# Nanobody mutations against CsgE

The target is the curli production assembly/transport component CsgE from Prolixibacteraceae.

Target sequence: MEIEIDGLLVDDTKTKTGKDFYDLFYGSWEAPKDAKNFTITISEKPFRLSSTLIVVSINDTPVYQSVLQPRQDIVEGLSQDAISTTQSYLANYEEIMKQLNGDDMAGSGIF

Starting nanobody, numbered sequentially like the target: EVQLVESGGGLVQPGGSLRLSCAASGRTFSIDVMGWFRQAPGQEREFVALIFLEKNIKDYSDSAKGRFTISRDNAKNTVYLQMNSLKPEDTGVYFCAAVVLEDELSAYWGQGTQVTVSS

A model of the two together, with the target as the first chain:
Amino acid sequence: MEIEIDGLLVDDTKTKTGKDFYDLFYGSWEAPKDAKNFTITISEKPFRLSSTLIVVSINDTPVYQSVLQPRQDIVEGLSQDAISTTQSYLANYEEIMKQLNGDDMAGSGIF
Amino acid sequence: EVQLVESGGGLVQPGGSLRLSCAASGRTFSIDVMGWFRQAPGQEREFVALIFLEKNIKDYSDSAKGRFTISRDNAKNTVYLQMNSLKPEDTGVYFCAAVVLEDELSAYWGQGTQVTVSS
């Protein structure tokens, strides 16, 4: 059971390379301003014969997935891409849903 | 400046499938997010699915997960909602929405397409 303050980061990796990805992600990831009540899970799925997909999910929605290779420079690049993707998703999600749930129908005027 | 036109609605039996389409026109290059909402008579509009176009991130409501799939045509400004295992509770008008982040989160809506799930 994880303990959280504003968000939660769960390490569900299985391999050494996956753990390296997690450690890089954890070390650099910062929540966007005002983001709360979210869980990020980093997990692995089998891919083909000897490969693994790294999967980063926010509240059970997969937001990033890529093939994981046991080279440090590749793992660093994948971690940076995942950080950017998750931050952008969180930063925009709440405001998009507010706009679409009808507090303000700017742009269309329908209903 | 963005127009959305839904199609693909209709009458279908419980357990059936429908595929909704949403074609965007106008200044479509600026659209960051597209999605589907639905509304039954006498009820508030309800989120169904959302797709972030650049990174292809897809998000679903609890009622849609596992039954509905949002997708896009890479060559067109068209988004689809594949609806499987339809239930009478899915009945309603389905609206396509688009959001432009750069334009102060401007939202655009289509006129809707009716989906009726009934014997």

Every structure and outcome here reflects a computed prediction of the interface, not a lab measurement.

## L105V

Leu105, in the binder's CDR3, packed against target Glu95 and made a backbone hydrogen bond to Gln99. With L105V, predicted binding went up, and this design became the template.

Valine packed against both target residues, although the hydrogen bond disappeared, as did binder Ala107's packing on Gln99. A shorter, beta-branched side chain may have sat more snugly against this helix.

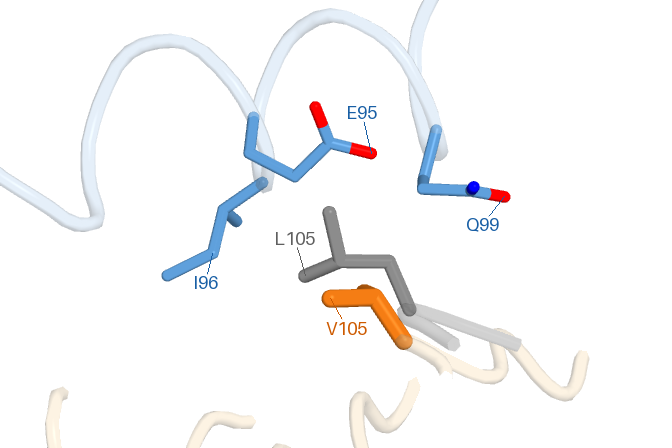
L105V beside target Glu95, Ile96 and Gln99, with the old side chain gray, the new one orange and target residues blue. Each close-up shows one of several predicted models, with close polar atoms joined by dashes; some don't hold up in repeat predictions, and the text doesn't count them.

## K55P

Binder Lys55, in CDR2, only grazed target Thr85. The K55P variant was predicted to engage the target less strongly than the template did.

Proline made no lasting contact. It lacks lysine's reach and restricts the backbone, either of which could have hurt this loop.

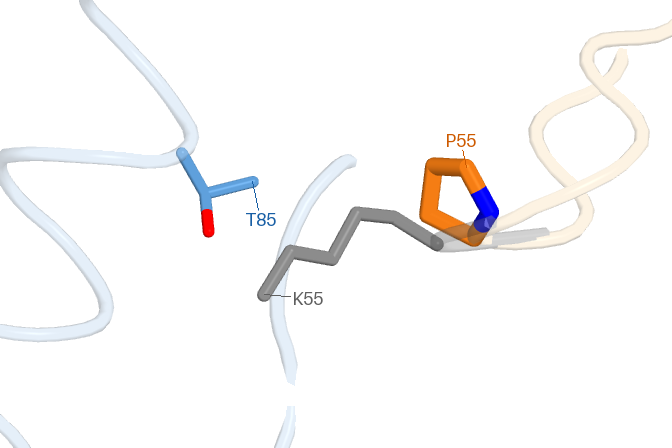
K55P with target Thr85.

## L50D

Leu50, in the binder's CDR2, lay just within reach of target Tyr93, Ile96, Met97 and Leu100. The predicted affinity with L50D trailed the template's by a wide margin.

No reliable pose emerged. Burying a carboxylate beside such a hydrophobic patch would be costly, a likely explanation.

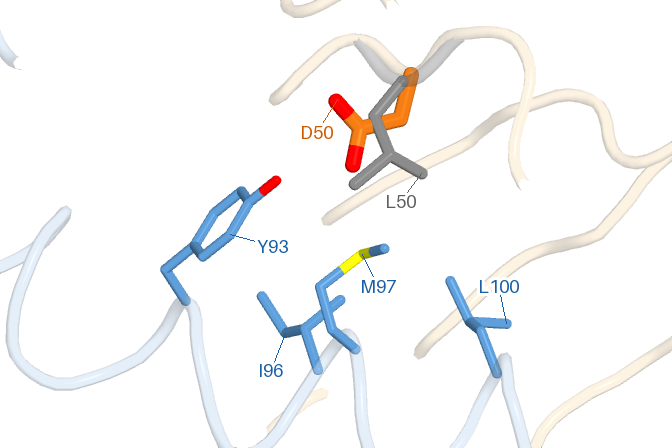
L50D laid onto the template's pose, with target Tyr93, Ile96, Met97 and Leu100.

## F52H

The binder's CDR2 residue Phe52 packed against target Tyr89, Tyr93 and Ile96. The computed outcome of F52H was a large loss of binding.

Histidine kept only Tyr89. Binder Asp59 gained a hydrogen bond to that tyrosine but stopped packing on Tyr93. The smaller, more polar ring probably could not cover the same hydrophobic surface.

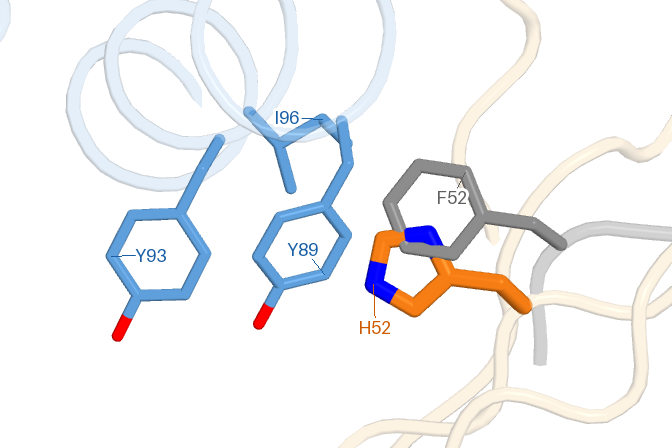
F52H with target Tyr89, Tyr93 and Ile96.

## A107Y

In the template, CDR3 residue Ala107 only brushed target Gln99 and Leu100. When A107Y was made, modelled binding went down.

Tyrosine packed on both, but binder Val105 lost its packing on Glu95 and Gln99. The bulky ring seems to have made its contacts at a neighbor's expense.

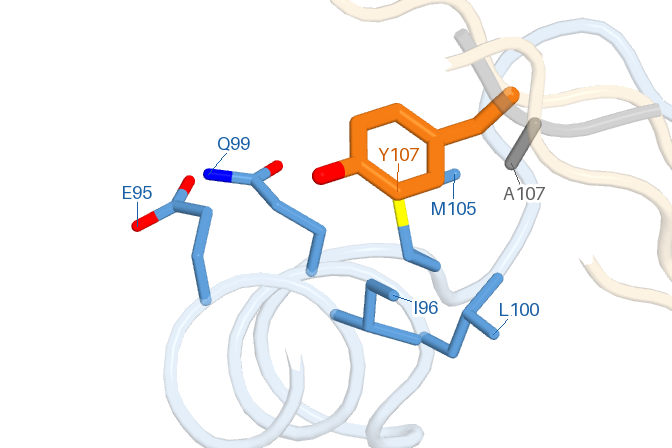
A107Y with target Glu95, Ile96, Gln99, Leu100 and Met105.

## F52I

This design returned to binder Phe52 and its contacts with target Tyr89, Tyr93 and Ile96. The F52I variant was predicted to engage the target far less strongly than the template.

Its placement was too uncertain to read contacts from. Hydrophobicity alone apparently was not enough, perhaps because two tyrosines are better matched by a broad, flat ring.

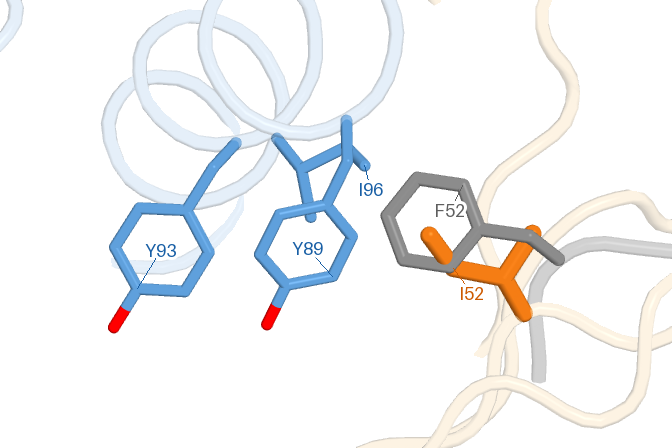
F52I with target Tyr89, Tyr93 and Ile96.

## V105I

Binder Val105 rested against target Glu95 and Gln99. The expected affinity with V105I roughly equalled the template's, so valine stayed.

Isoleucine packed on the same pair. It shares valine's beta branch, and its extra carbon seemed to add nothing useful.

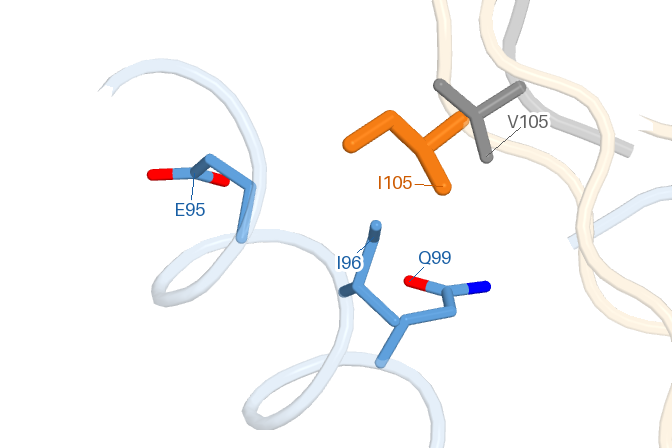
V105I with target Glu95, Ile96 and Gln99.

## L50F

Binder Leu50, lightly touching target Tyr93, Ile96, Met97 and Leu100, was next changed to an aromatic residue. The predicted outcome of L50F was a steep loss of binding.

The complex had no dependable pose. Leucine's light contact need not have meant spare room, and a rigid ring may have crowded the interface.

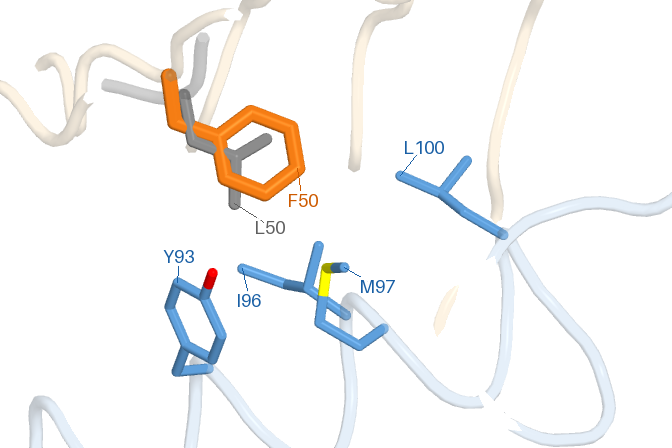
L50F with target Tyr93, Ile96, Met97 and Leu100.

## A107L

Binder Ala107 still sat at the fringe of target Gln99 and Leu100. With A107L, computed binding went down.

Leucine packed on Gln99, Leu100 and Asp103, and binder Trp109 gained a hydrogen bond to Asp103. However, binder Val105 lost Glu95, as it had with tyrosine here. Bulk at 107 probably disturbed the seating of CDR3, despite the added contacts.

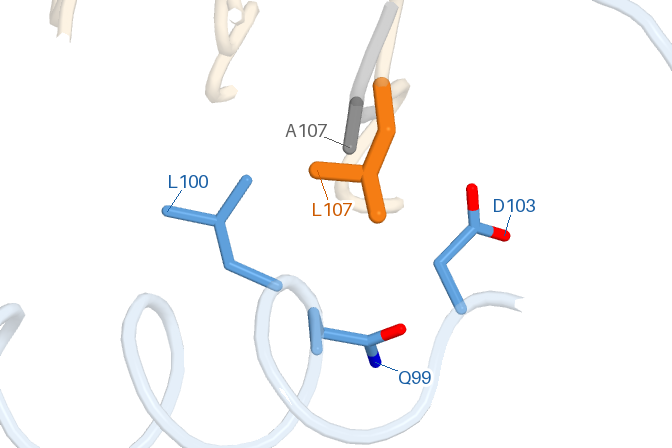
A107L with target Gln99, Leu100 and Asp103.

## L50I

Here binder Leu50, on the edge of target Tyr93, Ile96, Met97 and Leu100, was swapped for its isomer. The L50I variant engaged the target less strongly than the template in the prediction.

Isoleucine packed on Tyr93, and the setback was milder than with aspartate or phenylalanine. With size and hydrophobicity unchanged, the position of the branch likely mattered.

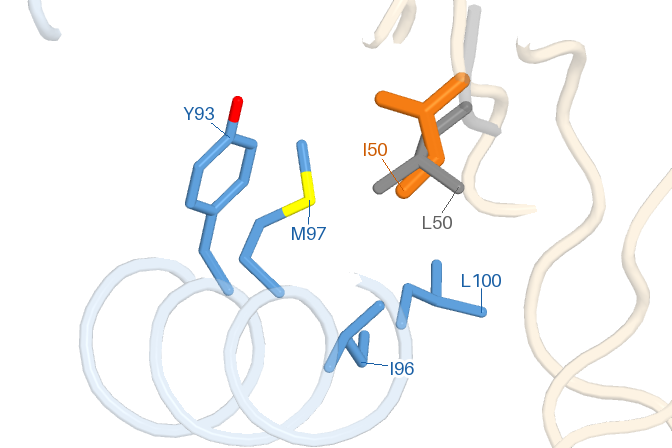
L50I with target Tyr93, Ile96, Met97 and Leu100.

## L101P

Leu101, in the binder's CDR3, packed against target Asn92 and Ile96. The modelled affinity with L101P fell far short of the template's.

No trustworthy pose was found. Proline removes both leucine's reach and a backbone NH, so it may have distorted the loop as well as shortening the side chain.

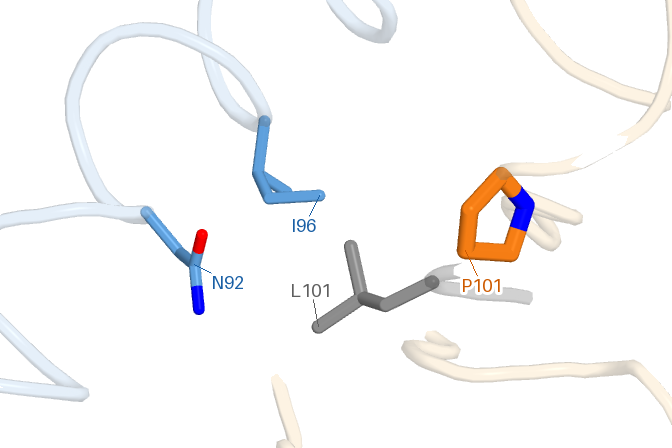
L101P with target Asn92 and Ile96.

## F52D

This mutation put a charge in place of binder Phe52, which lay against target Tyr89, Tyr93 and Ile96. The predicted outcome of F52D was a severe loss of binding.

The binder could not be placed with confidence. Aspartate offers neither a ring nor much nonpolar surface, consistent with this site needing both.

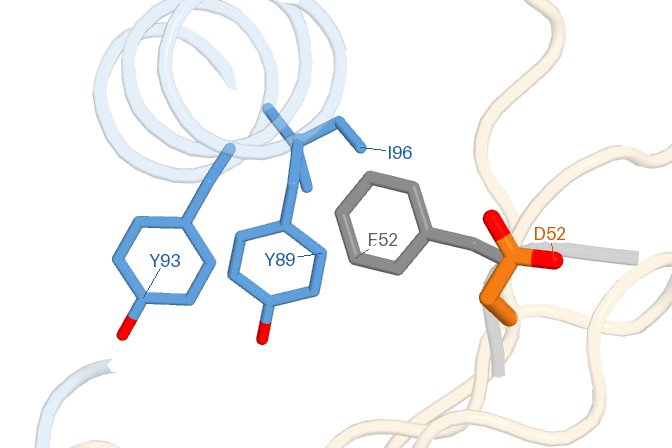
F52D with target Tyr89, Tyr93 and Ile96.

## L101M

Binder Leu101 again started out against target Asn92 and Ile96. When L101M was made, predicted binding stayed put, and the template kept leucine.

Methionine preserved both contacts. Unlike proline, a flexible hydrophobic chain of similar size could apparently do the same job.

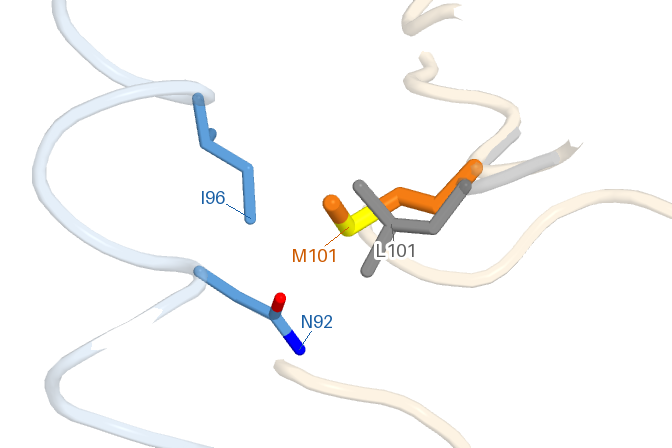
L101M with target Asn92 and Ile96.

## L50Q

Binder Leu50, with its glancing contacts to target Tyr93, Ile96, Met97 and Leu100, became a neutral polar residue. The L50Q variant was expected to engage the target much less strongly than the template.

No convincing pose resulted. Charge was therefore probably not the whole problem with aspartate: this spot seemed to need a nonpolar side chain of leucine's shape.

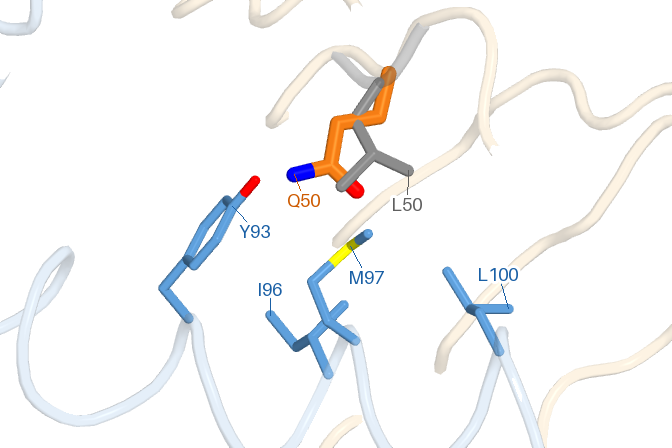
L50Q laid onto the template's pose, with target Tyr93, Ile96, Met97 and Leu100.

## D59P

Asp59, in the binder's CDR2, hydrogen-bonded to target Thr61 and Tyr93 and also packed on Tyr93. The predicted affinity with D59P exceeded the template's, and this design, carrying L105V too, became the new template.

Proline gave up both hydrogen bonds and packed against both residues. Its nonpolar ring may have suited the tyrosine better than a partly buried charge, and may also have steadied the backbone.

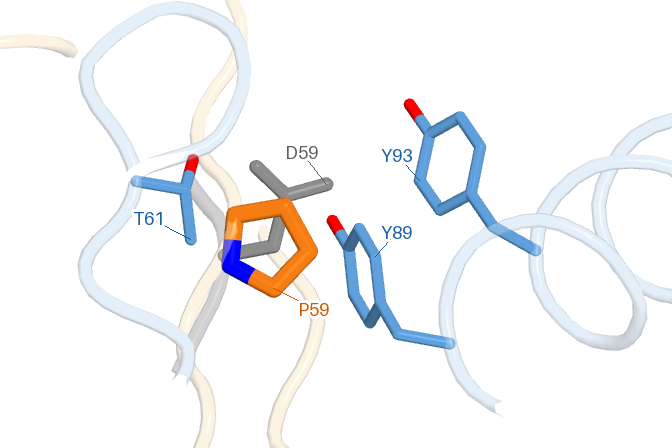
D59P with target Thr61, Tyr89 and Tyr93.

## K58R

Binder Lys58, also in CDR2, made only marginal contact with target Thr61. The computed outcome of K58R was no real change in binding, so lysine remained.

Arginine was equally peripheral. Exchanging one long, positive side chain for another probably mattered little so far from the target surface.

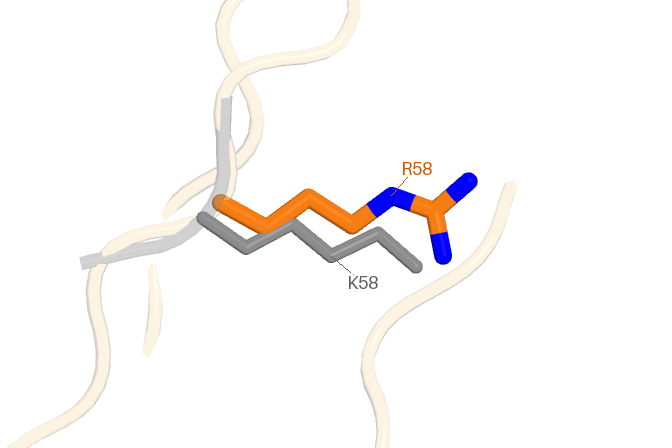
K58R, with no target residue near enough to be drawn.

## P59T

Binder Pro59 packed on target Thr61 and Tyr93. With P59T, predicted binding dropped sharply.

Threonine hydrogen-bonded to Thr61, and binder Val105 gained a backbone hydrogen bond to Gln99. However, position 59 and binder Phe52 both stopped packing on Tyr93, and binder Lys55 lost a hydrogen bond that it made to Thr85 in this template. Together with the aspartate result, this suggested that packing around Tyr93 was worth more than polar bonds here.

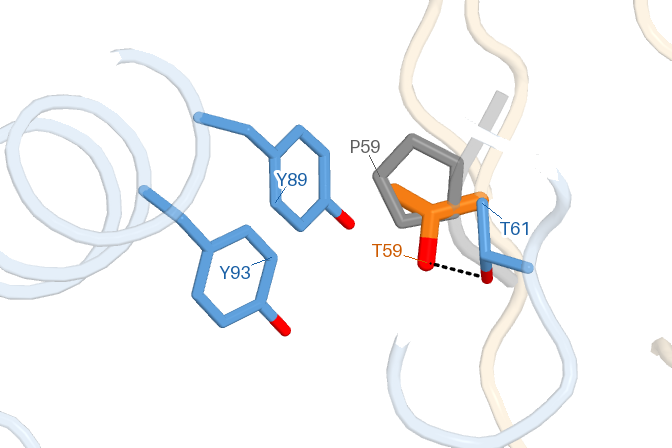
P59T with target Thr61, Tyr89 and Tyr93.

## V105I with Pro59 present

Binder Val105 still packed on target Glu95 and Gln99 in the newer template. The V105I variant was predicted to engage the target about as strongly as the template, which was retained.

Isoleucine held both contacts, while the bond from binder Lys55 to target Thr85 disappeared with little apparent cost. The two beta-branched residues again looked interchangeable.

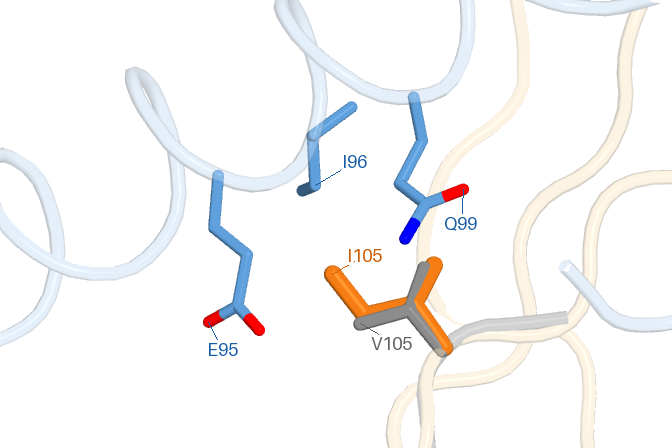
V105I with target Glu95, Ile96 and Gln99.

## The resulting nanobody

The best design carried L105V and D59P: EVQLVESGGGLVQPGGSLRLSCAASGRTFSIDVMGWFRQAPGQEREFVALIFLEKNIKPYSDSAKGRFTISRDNAKNTVYLQMNSLKPEDTGVYFCAAVVLEDEVSAYWGQGTQVTVSS

Its predicted binding was far better than the starting nanobody's, although confidence in the modelled interface was only moderate.

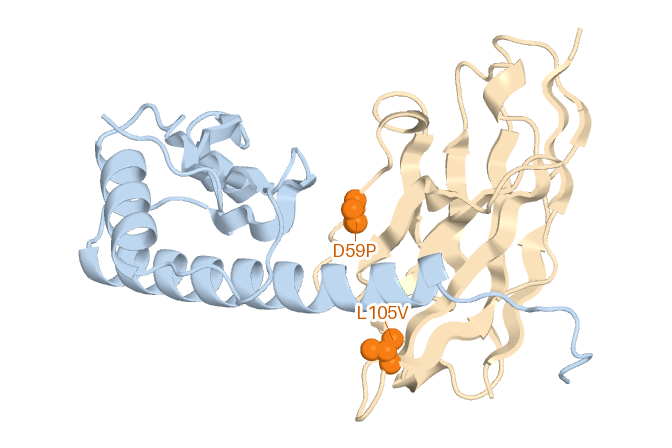
The whole final complex, with the target pale blue, the binder pale orange and the side chains that differ from the start as orange spheres.

## What this target wants from a binder

The predictions favored close, mostly hydrophobic packing along the target's helical surface at Tyr89, Tyr93, Ile96, Met97 and Leu100. In the binder's CDR2, that meant phenylalanine at 52, leucine at 50 and proline at 59, all near target Tyr93. In CDR3, they favored leucine or methionine at 101 against Asn92 and Ile96, valine or isoleucine at 105 against Glu95 and Gln99, and a small alanine at 107.

Other binder residues completed the modelled interface but were never varied. Val33 and Val99 packed on Ile96, Phe47 on Met97, and Ile57 on Val63 and Tyr89. Phe37, Val99 and Trp109 covered Leu100, with Trp109 also reaching target Met105, and Lys65 formed a salt bridge with target Asp60.

The predictions argued against polar or reshaped side chains at binder positions 50 and 52, bulk at 107, threonine at 59, and proline at 55 or 101. Position 58 accepted either lysine or arginine. Light contact did not mean a position was free to change, and new contacts were not favored when they came at the cost of existing packing on Tyr93 or Glu95.